Q: The target is a YdhG-like domain-containing protein from Aerococcaceae, with this sequence: MSQKFKPTGQAVEAYIESLASKKKQEESRVLVKLFEEVSSYPAKIWYPGIIGFGQYNYQTPAGREGVSTLVAFAPRQARFALYLAEDFPERAELLAQLGKHKQGKMCIYVNKLADIRLDILKQMIQASLEYTVQKNNLSL

The starting antibody Fv is: VH: QVQLQQSGAELVKPGASVKISCKASGYTSLFDQTNWVKQRPGKGLEWIGQIRLVNGETNYNGKFKGKATLTADKSSSTAYMQFSSLTSEDSAVYFCARYFYSKSYTEDYWGQGTTLTVSS VL: DIQMTQTTSSLSASLGDRVSISCRASQDIIVFLNWYQQKPDGTVKLLIHYAKYLQSGVPSRFSGSGFGTDYSLTITNLEQEDIATYFCQQTFYRPYTFGAGTKLEIK

The predicted pose of the binder on its target:
């Protein structure tokens, strides 16, 4: 059974309260505030448990259509996964300033917010948003 | 370098309306927010509200709902604040400020201020 | 609304001194606190973002600290150009409220 990546309608606060530790809950609320402030979009829960901000439609080169979120994060048991564009021009320079992180194929892993500079993260979120808007020719 | 230029001082009568402008020059981002701040002598600073250029979204301090209206023209990078039903308590210096989260900015910028005097 | 309290309204110090300006929030603002400098001519500049991050072009003798409800701005080796009023602002919950300001004079 294929489920499309889309908003689930789950209440964001209920999802955050379901997280195993109070520390993870508190840091998730900080990230929600940060992502909402930069993006202008309210947080929504996307399947599978990604907290996404904004929504846009896309079409693959093969002509298939889908929806995605503009920027997102997911609280995981040991860390946060940050879902930002992979190829915006400033990415490497900002990552060098961000603090302790690990790059994955599709995300940036951060163990705790104390390990990173939140002002650098805000710059990365905005650069990702601008790049995604330009790359996909979105009207917002 | 971004610079914010505000419109000049205004002297108006109670009950009048006035519109203050804040024009950005230099690099700007559609995701930038323009904030408006009131400063009366001895009263400190009060946040009036903010407007986002990308979508025109506004958020107001409840104290200023119905008093101030924020608009923006993204083609000219200009934000506006319009007051209605002015009283002497609206006499103040008004600042616009852009809180830049863009890749191109490492600084926050404030306009020079616009003095509004409401007198009979 | 979150109230921001700067208990010291004015401060007098000598050139080369170290001073600290306190700011307290009425509720937890995590780290969402900015410090601003307003010069006597009325110009305003952001000094510190998110409690501790120094803005580009701000001298390293300025520093910020704090978490939760209690924050401070520290200025070391005071210089004549540091004559100003210093405001804190929280940006965690709208309305984004300011402290009343602390006026610094140098003797």
């Amino acid at each position: 059974m294929s489920q499309k990546f889309k908003p689930t309608g789950q209440a964001v606060e209920a999802y955050i309260e379901s997280l195993a530790s109070k520390k993870k809950q508190e840091e998730s609320r900080v990230l929600v505030k940060l992502f909402e402030e930069v993006s202008s979009y309210p947080a929504k829960i996307w399947y599978p448990g990604i907290i996404g901000f904004g929504q846009y439609n896309y079409q693959t080169p093969a002509g298939r259509e889908g929806v995605s979120t503009l920027v997102a994060f997911a609280p995981r048991q040991a860390r946060f996964a940050l879902y930002l564009a992979e190829d915006f021009p400033e990415r490497a320079e900002l990552l060098a300033q961000l603090g302790k992180h690990k790059q994955g194929k599709m995300c940036i892993y951060v163990n705790k917010l104390a390990d990173i500079r939140l002002d650098i993260l805000k710059q990365m979120i905005q650069a990702s948003l601008e790049y995604t808007v330009q790359k996909n020719n979105l009207s917002l | 370098q971004v610079q914010l230029q505000q419109s000049g001082a205004e002297l108006v009568k109670p009950g009048a309306s006035v519109k203050i402008s804040c024009k950005a020059s230099g690099y700007t981002s559609l995701f930038d927010q323009t904030n408006w701040v009131k400063q009366r002598p001895g009263k400190g600073l009060e946040w009036i509200g903010q407007i986002r250029l990308v979508n025109g979204e506004t958020n107001y301090n409840g104290k200023f709902k119905g008093k101030a209206t924020l608009t923006a023209d993204k083609s000219s990078s200009t934000a506006y604040m319009q007051f209605s039903s002015l009283t002497s308590e609206d006499s103040a210096v008004y600042f616009c400020a852009r809180y830049f989260y863009s890749k191109s900015y490492t600084e926050d910028y404030w306009g020079q201020g616009t003095t509004l005097t409401v007198s009979s | 609304d979150i109230q921001m309290t700067q208990t010291t309204s004015s401060l007098s110090a000598s050139l080369g001194d170290r001073v600290s300006i306190s700011c307290r929030a009425s509720q937890d603002i995590i780290v969402f606190l900015n410090w601003y400098q307003q010069k006597p001519d009325g110009t305003v500049k952001l000094l510190i973002h998110y409690a501790k991050y120094l803005q580009s072009g701000v001298p390293s003798r300025f520093s910020g600290s704090g978490f939760g409800t209690d924050y401070s701005l520290t200025i070391t080796n005071l210089e004549q150009e540091d004559i100003a009023t210093y405001f804190c602002q929280q940006t965690f919950y709208r309305p984004y409220t300011f402290g009343a300001g602390t006026k610094l004079e140098i003797k």

A: All the structures and binding effects discussed here are computed, and none is measured in a laboratory.

Q: Numbering each chain sequentially, with H: for heavy and L: for light, the first mutant has tyrosine in place of L:Phe92. That phenylalanine rests against target Lys33 and hydrogen-bonds to it through the backbone. What happens?

A: The mutation is predicted to be advantageous, and this mutant becomes the working design. Tyrosine keeps a ring against Lys33, though the backbone bond is absent from this model. The contacts do not explain the gain.

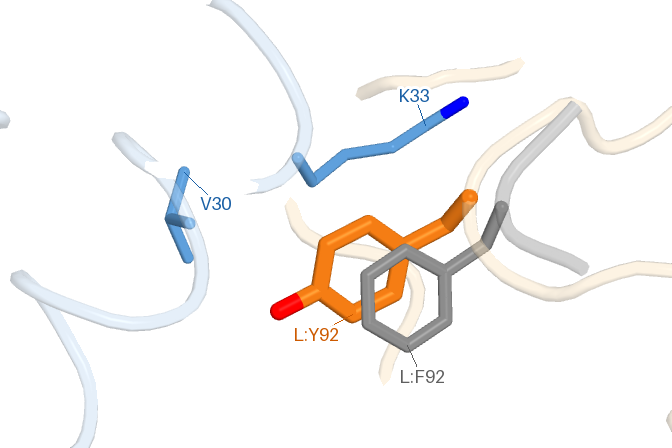
Tyrosine (orange) in place of L:Phe92 (gray), with target Val30 and Lys33 in blue. These views use one predicted model apiece and draw its polar contacts as dashes; only those that persist from model to model count as bonds in the text.

Q: What about glutamate in place of H:Tyr27, which hydrogen-bonds to target Glu130?

A: It is predicted to be tolerated, with no real change, so the working design keeps tyrosine. Glutamate makes no lasting contact with the target, which suggests that this hydrogen bond is dispensable.

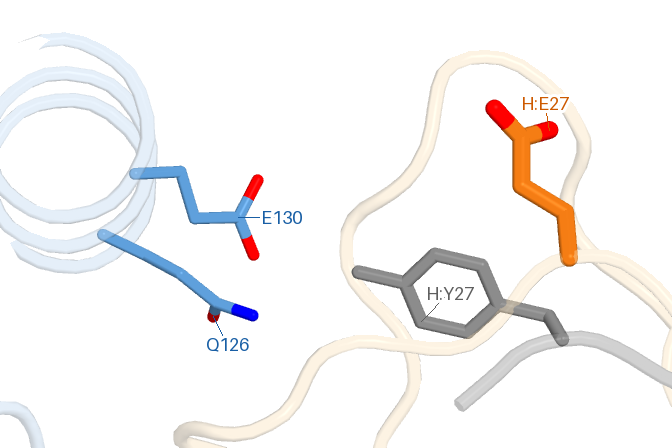
Glutamate in place of H:Tyr27, with target Gln126 and Glu130.

Q: L:Arg94 has no stable contact with the target. How does tyrosine in its place fare?

A: This is predicted to be advantageous and joins the working design. The tyrosine finds no steady partner either, so direct contacts cannot account for the result. Removing a positive charge or altering the loop's shape might contribute.

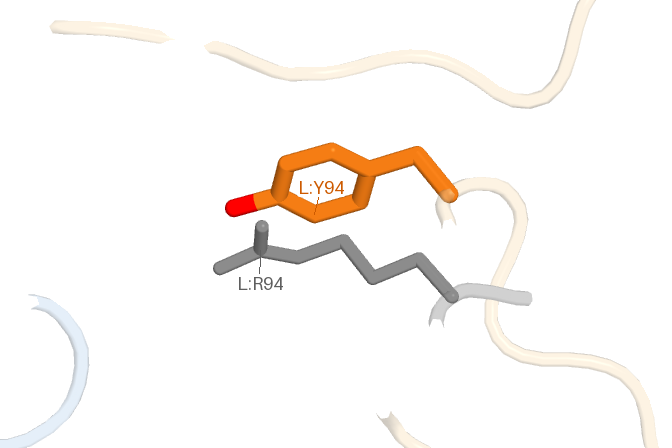
Tyrosine in place of L:Arg94, with no target residue near enough to show.

Q: And arginine in place of L:Tyr53, whose ring lies against target Leu118 and Asp119?

A: That is predicted to be severely damaging, and tyrosine stays. Arginine leaves those two residues and lies against target Arg117. It probably sacrifices useful ring packing while bringing two positive charges together.

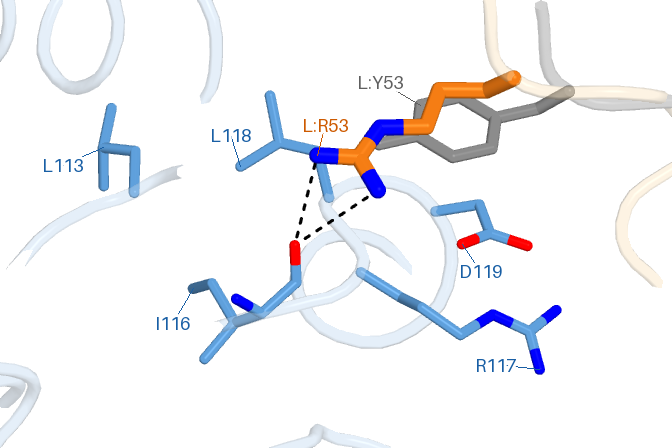
Arginine in place of L:Tyr53, with target Arg117, Leu118 and Asp119.

Q: H:Ser29 hydrogen-bonds to target Gln126 and Glu130. What does threonine in its place do?

A: The prediction is that it is tolerated but brings no gain, so serine remains. Threonine also carries a hydroxyl and keeps the bond to Glu130. The missing bond to Gln126 seems to matter little.

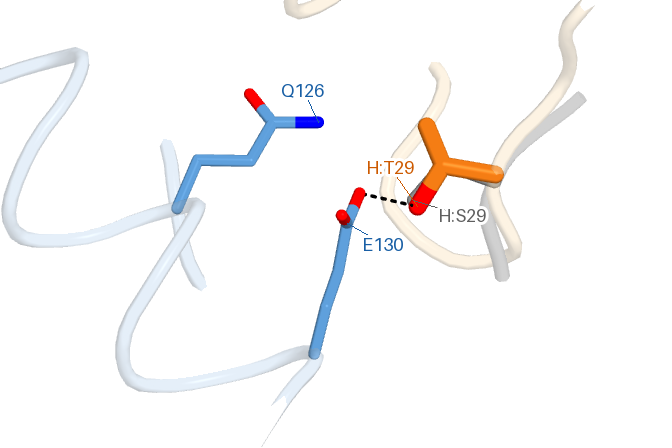
Threonine in place of H:Ser29, with target Gln126 and Glu130.

Q: The next mutant pairs tyrosine in place of H:Gln33 with lysine in place of L:Tyr53. The glutamine hydrogen-bonds to the backbone of target Glu37, while L:Tyr53 touches target Leu118 and Asp119. What is the result?

A: Together they are predicted to be highly damaging, and neither is kept. The complex cannot be modelled with confidence, so the new contacts are unknown. A positive charge at L:53 may be unfavorable, as arginine suggested, but the bulky ring at H:33 could also be responsible.

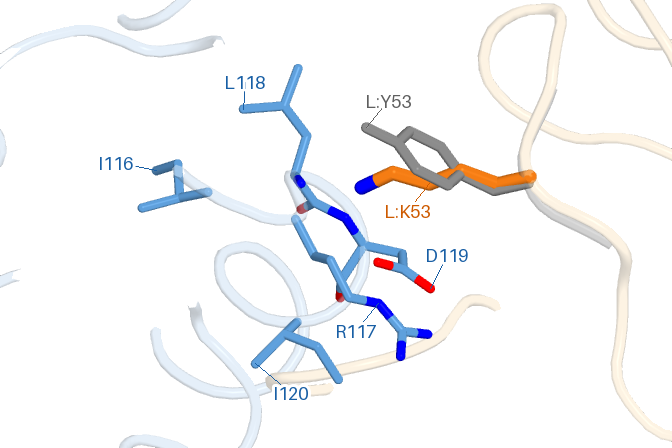
Lysine in place of L:Tyr53, overlaid on the earlier design's pose, with target Arg117, Leu118 and Asp119.

Q: Another pair is arginine in place of H:Glu107, which has no steady partner on the target, and leucine in place of L:Ile30, which only grazes target Val30. How do they do?

A: They are predicted to be strongly advantageous, and both enter the working design. Leucine nestles against target Arg29 and Val30, while the new arginine makes no lasting contact. Elsewhere, L:Tyr53 gains a hydrogen bond to the backbone of target Leu118, and L:Asp28 comes near the similarly charged target Glu26.

Leucine may fit this helix better, and the charge reversal at H:107 may act indirectly. Since they arrive together, neither can take the credit alone.

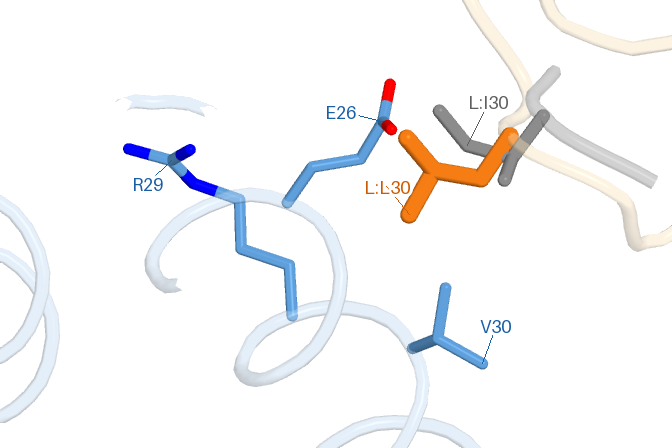
Leucine in place of L:Ile30, with target Glu26, Arg29 and Val30.

Q: With L:Leu30 now against target Arg29 and Val30, what does valine in its place do?

A: Valine is predicted to be damaging, so leucine is retained. The shorter side chain touches Val30 but not Arg29. L:Tyr53 also loses its packing and hydrogen bond with target Leu118, and L:Asp28 is no longer near target Glu26. Leucine's reach seems to help seat the light chain, although this comparison does not reveal what H:Arg107 contributes.

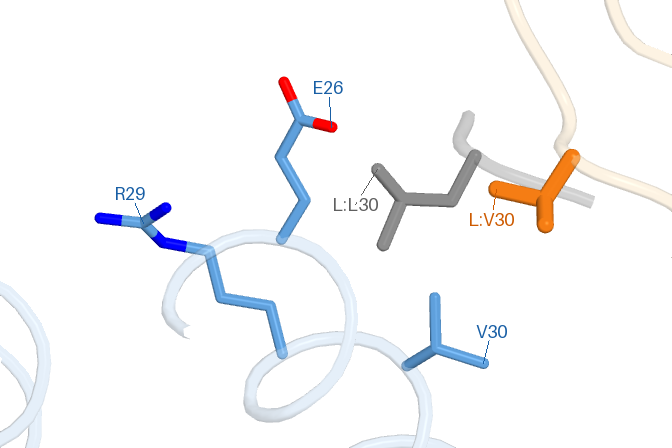
Valine in place of L:Leu30, with target Glu26, Arg29 and Val30.

Q: In the third heavy-chain loop, H:Tyr101 lies against target Gln123 and Gln126. What about lysine in its place?

A: The mutation is predicted to be damaging and is left out. Lysine only brushes target Gln126 and Glu130. H:Lys103 also loses contact with target Glu90, and L:His49 loses its hydrogen bond to target Lys122. A broad, rigid ring probably supports this region better than a flexible, charged chain.

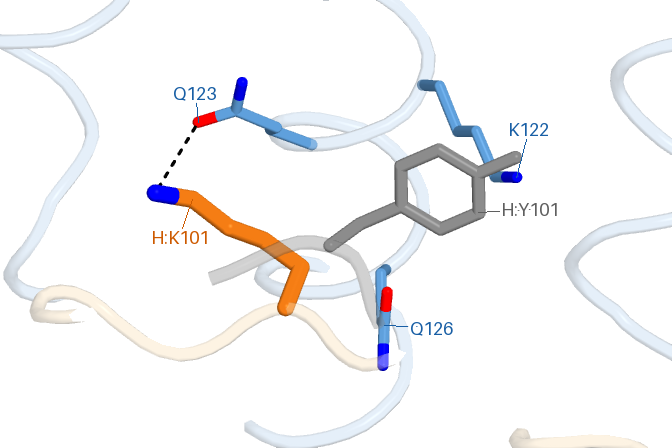
Lysine in place of H:Tyr101, with target Lys122, Gln123 and Gln126.

Q: And histidine in place of L:Tyr96, which hydrogen-bonds to target Lys33?

A: Histidine is predicted to be tolerated, leaving things much as they are, and the working design is unchanged. The smaller ring makes only glancing contact with Lys33. Other light-chain residues also engage that lysine, which may be why the bond can be spared.

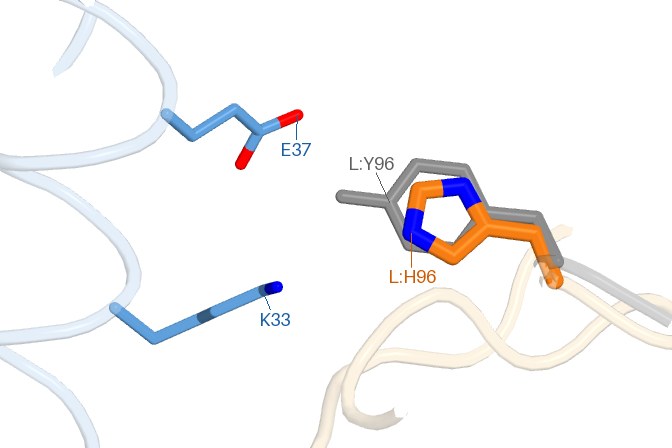
Histidine in place of L:Tyr96, with target Lys33 and Glu37.

Q: H:Val54 sits against target Leu140. What follows from glutamine in its place?

A: A damaging effect is predicted, so valine stays. Glutamine hardly meets Leu140, and H:Gln33 loses its bond to the backbone of target Glu37. A polar amide is probably a poorer partner for leucine than a compact hydrophobic group.

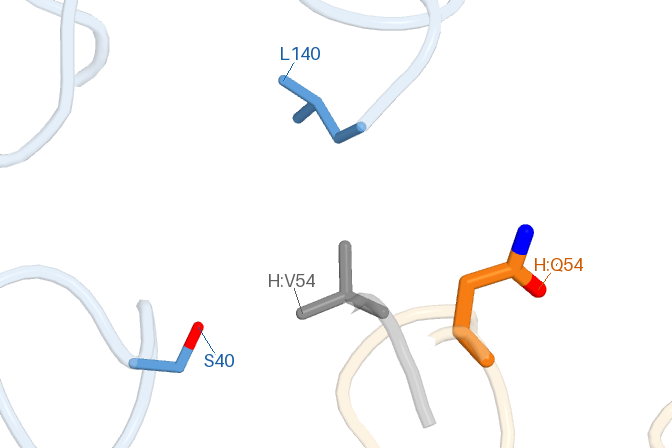
Glutamine in place of H:Val54, with target Ser40 and Leu140.

Q: What about glycine in place of H:Phe31, which contacts target Ser39, Leu129, Glu130, Val133 and Leu140?

A: This is predicted to be very damaging, and phenylalanine is kept. Glycine has no side chain and holds no steady contact. The hydrogen bonds from H:Tyr27 and H:Ser29 to Glu130 disappear too, as does the contact between H:Val54 and Leu140. The ring likely anchors its neighbors by filling a largely hydrophobic patch, and glycine may also loosen the loop.

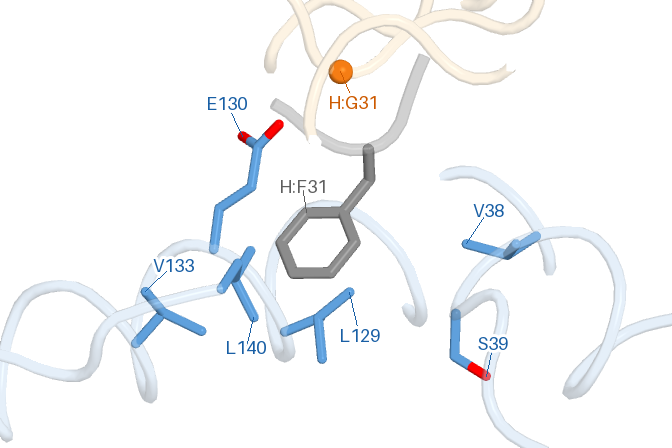
Glycine in place of H:Phe31, with target Ser39, Leu129, Glu130, Val133 and Leu140.

Q: Now take tryptophan in place of L:Phe32 together with arginine in place of L:Tyr53. The phenylalanine touches target Val30 and Lys33. The tyrosine now lies along target Arg117, Leu118 and Asp119 and bonds to the Leu118 backbone. How does this mutant fare?

A: It is predicted to be severely damaging, and both mutations are set aside. Tryptophan keeps the old contacts and adds a hydrogen bond to target Glu37, while arginine touches only the positively charged Arg117. H:Thr106 gains a bond to target Gln123, but H:Lys103, L:Asp28 and L:Leu30 part from target Glu90, Glu26 and Arg29, respectively.

Arginine is the likelier cause, given its large predicted cost alone in an earlier working design. Tryptophan's own effect remains unknown.

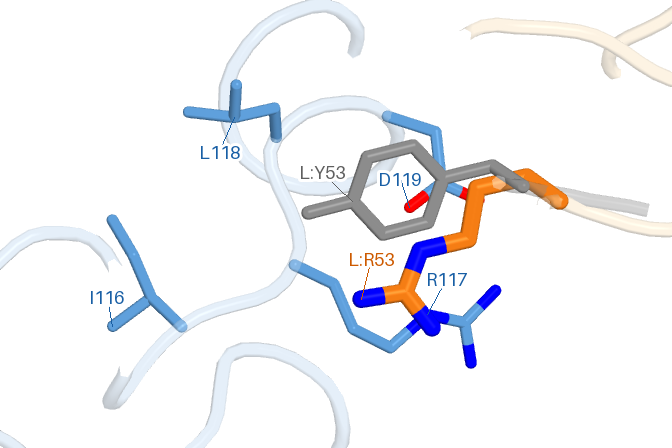
Arginine in place of L:Tyr53, with target Ile116, Arg117, Leu118 and Asp119.

Q: H:Tyr99 just skims target Lys122. What happens with arginine in its place?

A: Arginine is predicted to be tolerated, with little net effect, and is not carried forward. It forms a salt bridge with target Glu37 but also approaches the positive Lys122, and H:Tyr101 loses contact with target Gln123. The gain and the costs may cancel.

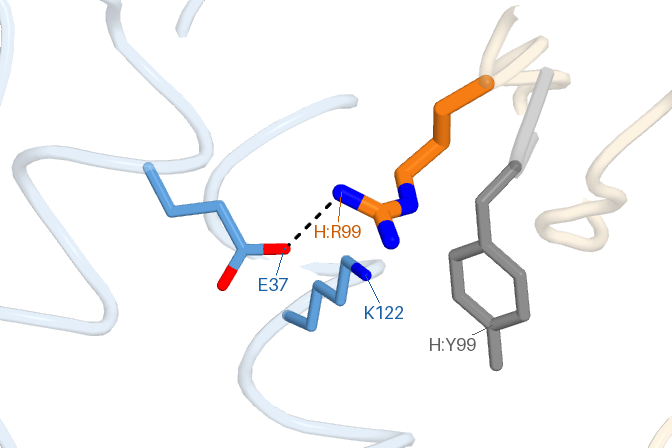
Arginine in place of H:Tyr99, with target Glu37 and Lys122.

Q: Which design comes out best overall?

A: It is the working design with tyrosine in place of both L:Phe92 and L:Arg94, leucine in place of L:Ile30, and arginine in place of H:Glu107. Against the start, this combination is predicted to be strongly advantageous, and its interface is modelled with confidence.

Its sequence is: VH: QVQLQQSGAELVKPGASVKISCKASGYTSLFDQTNWVKQRPGKGLEWIGQIRLVNGETNYNGKFKGKATLTADKSSSTAYMQFSSLTSEDSAVYFCARYFYSKSYTRDYWGQGTTLTVSS VL: DIQMTQTTSSLSASLGDRVSISCRASQDILVFLNWYQQKPDGTVKLLIHYAKYLQSGVPSRFSGSGFGTDYSLTITNLEQEDIATYFCQQTYYYPYTFGAGTKLEIK

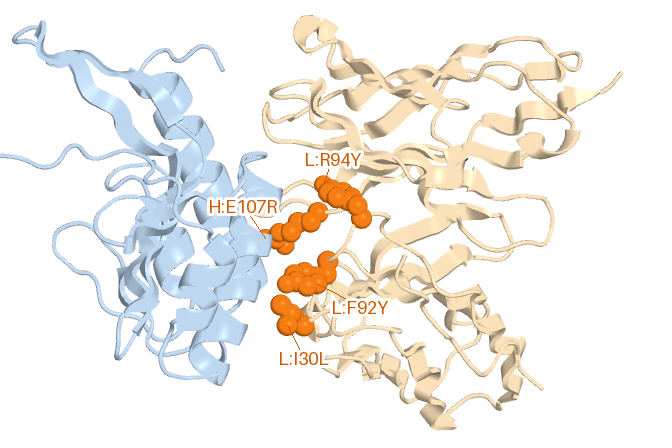
The whole final complex, with the target in pale blue, the binder in pale orange and the side chains that differ from the start as orange spheres.

Q: So what does this target want from a binder?

A: The predictions most clearly favor two aromatic anchors: phenylalanine at H:31 against target Leu129, Val133 and Leu140, and tyrosine at L:53 along target Arg117 to Asp119. They also favor a ring at H:101 against target Gln123 and Gln126, a compact hydrophobic residue at H:54 beside Leu140, and leucine at L:30 reaching target Arg29 and Val30.

Tyrosines at L:92 and L:94 are preferred for reasons the contacts leave unclear, and arginine at H:107 is supported only in company with L:Leu30. Individual hydrogen bonds from H:27, H:29 and L:96 look more negotiable.

The predictions argue against stripping the ring from H:31 or H:101, shortening L:30, making H:54 polar, or placing a positive charge at L:53 beside target Arg117. Even a new salt bridge, as at H:99, may bring no predicted gain when a like charge lies close by.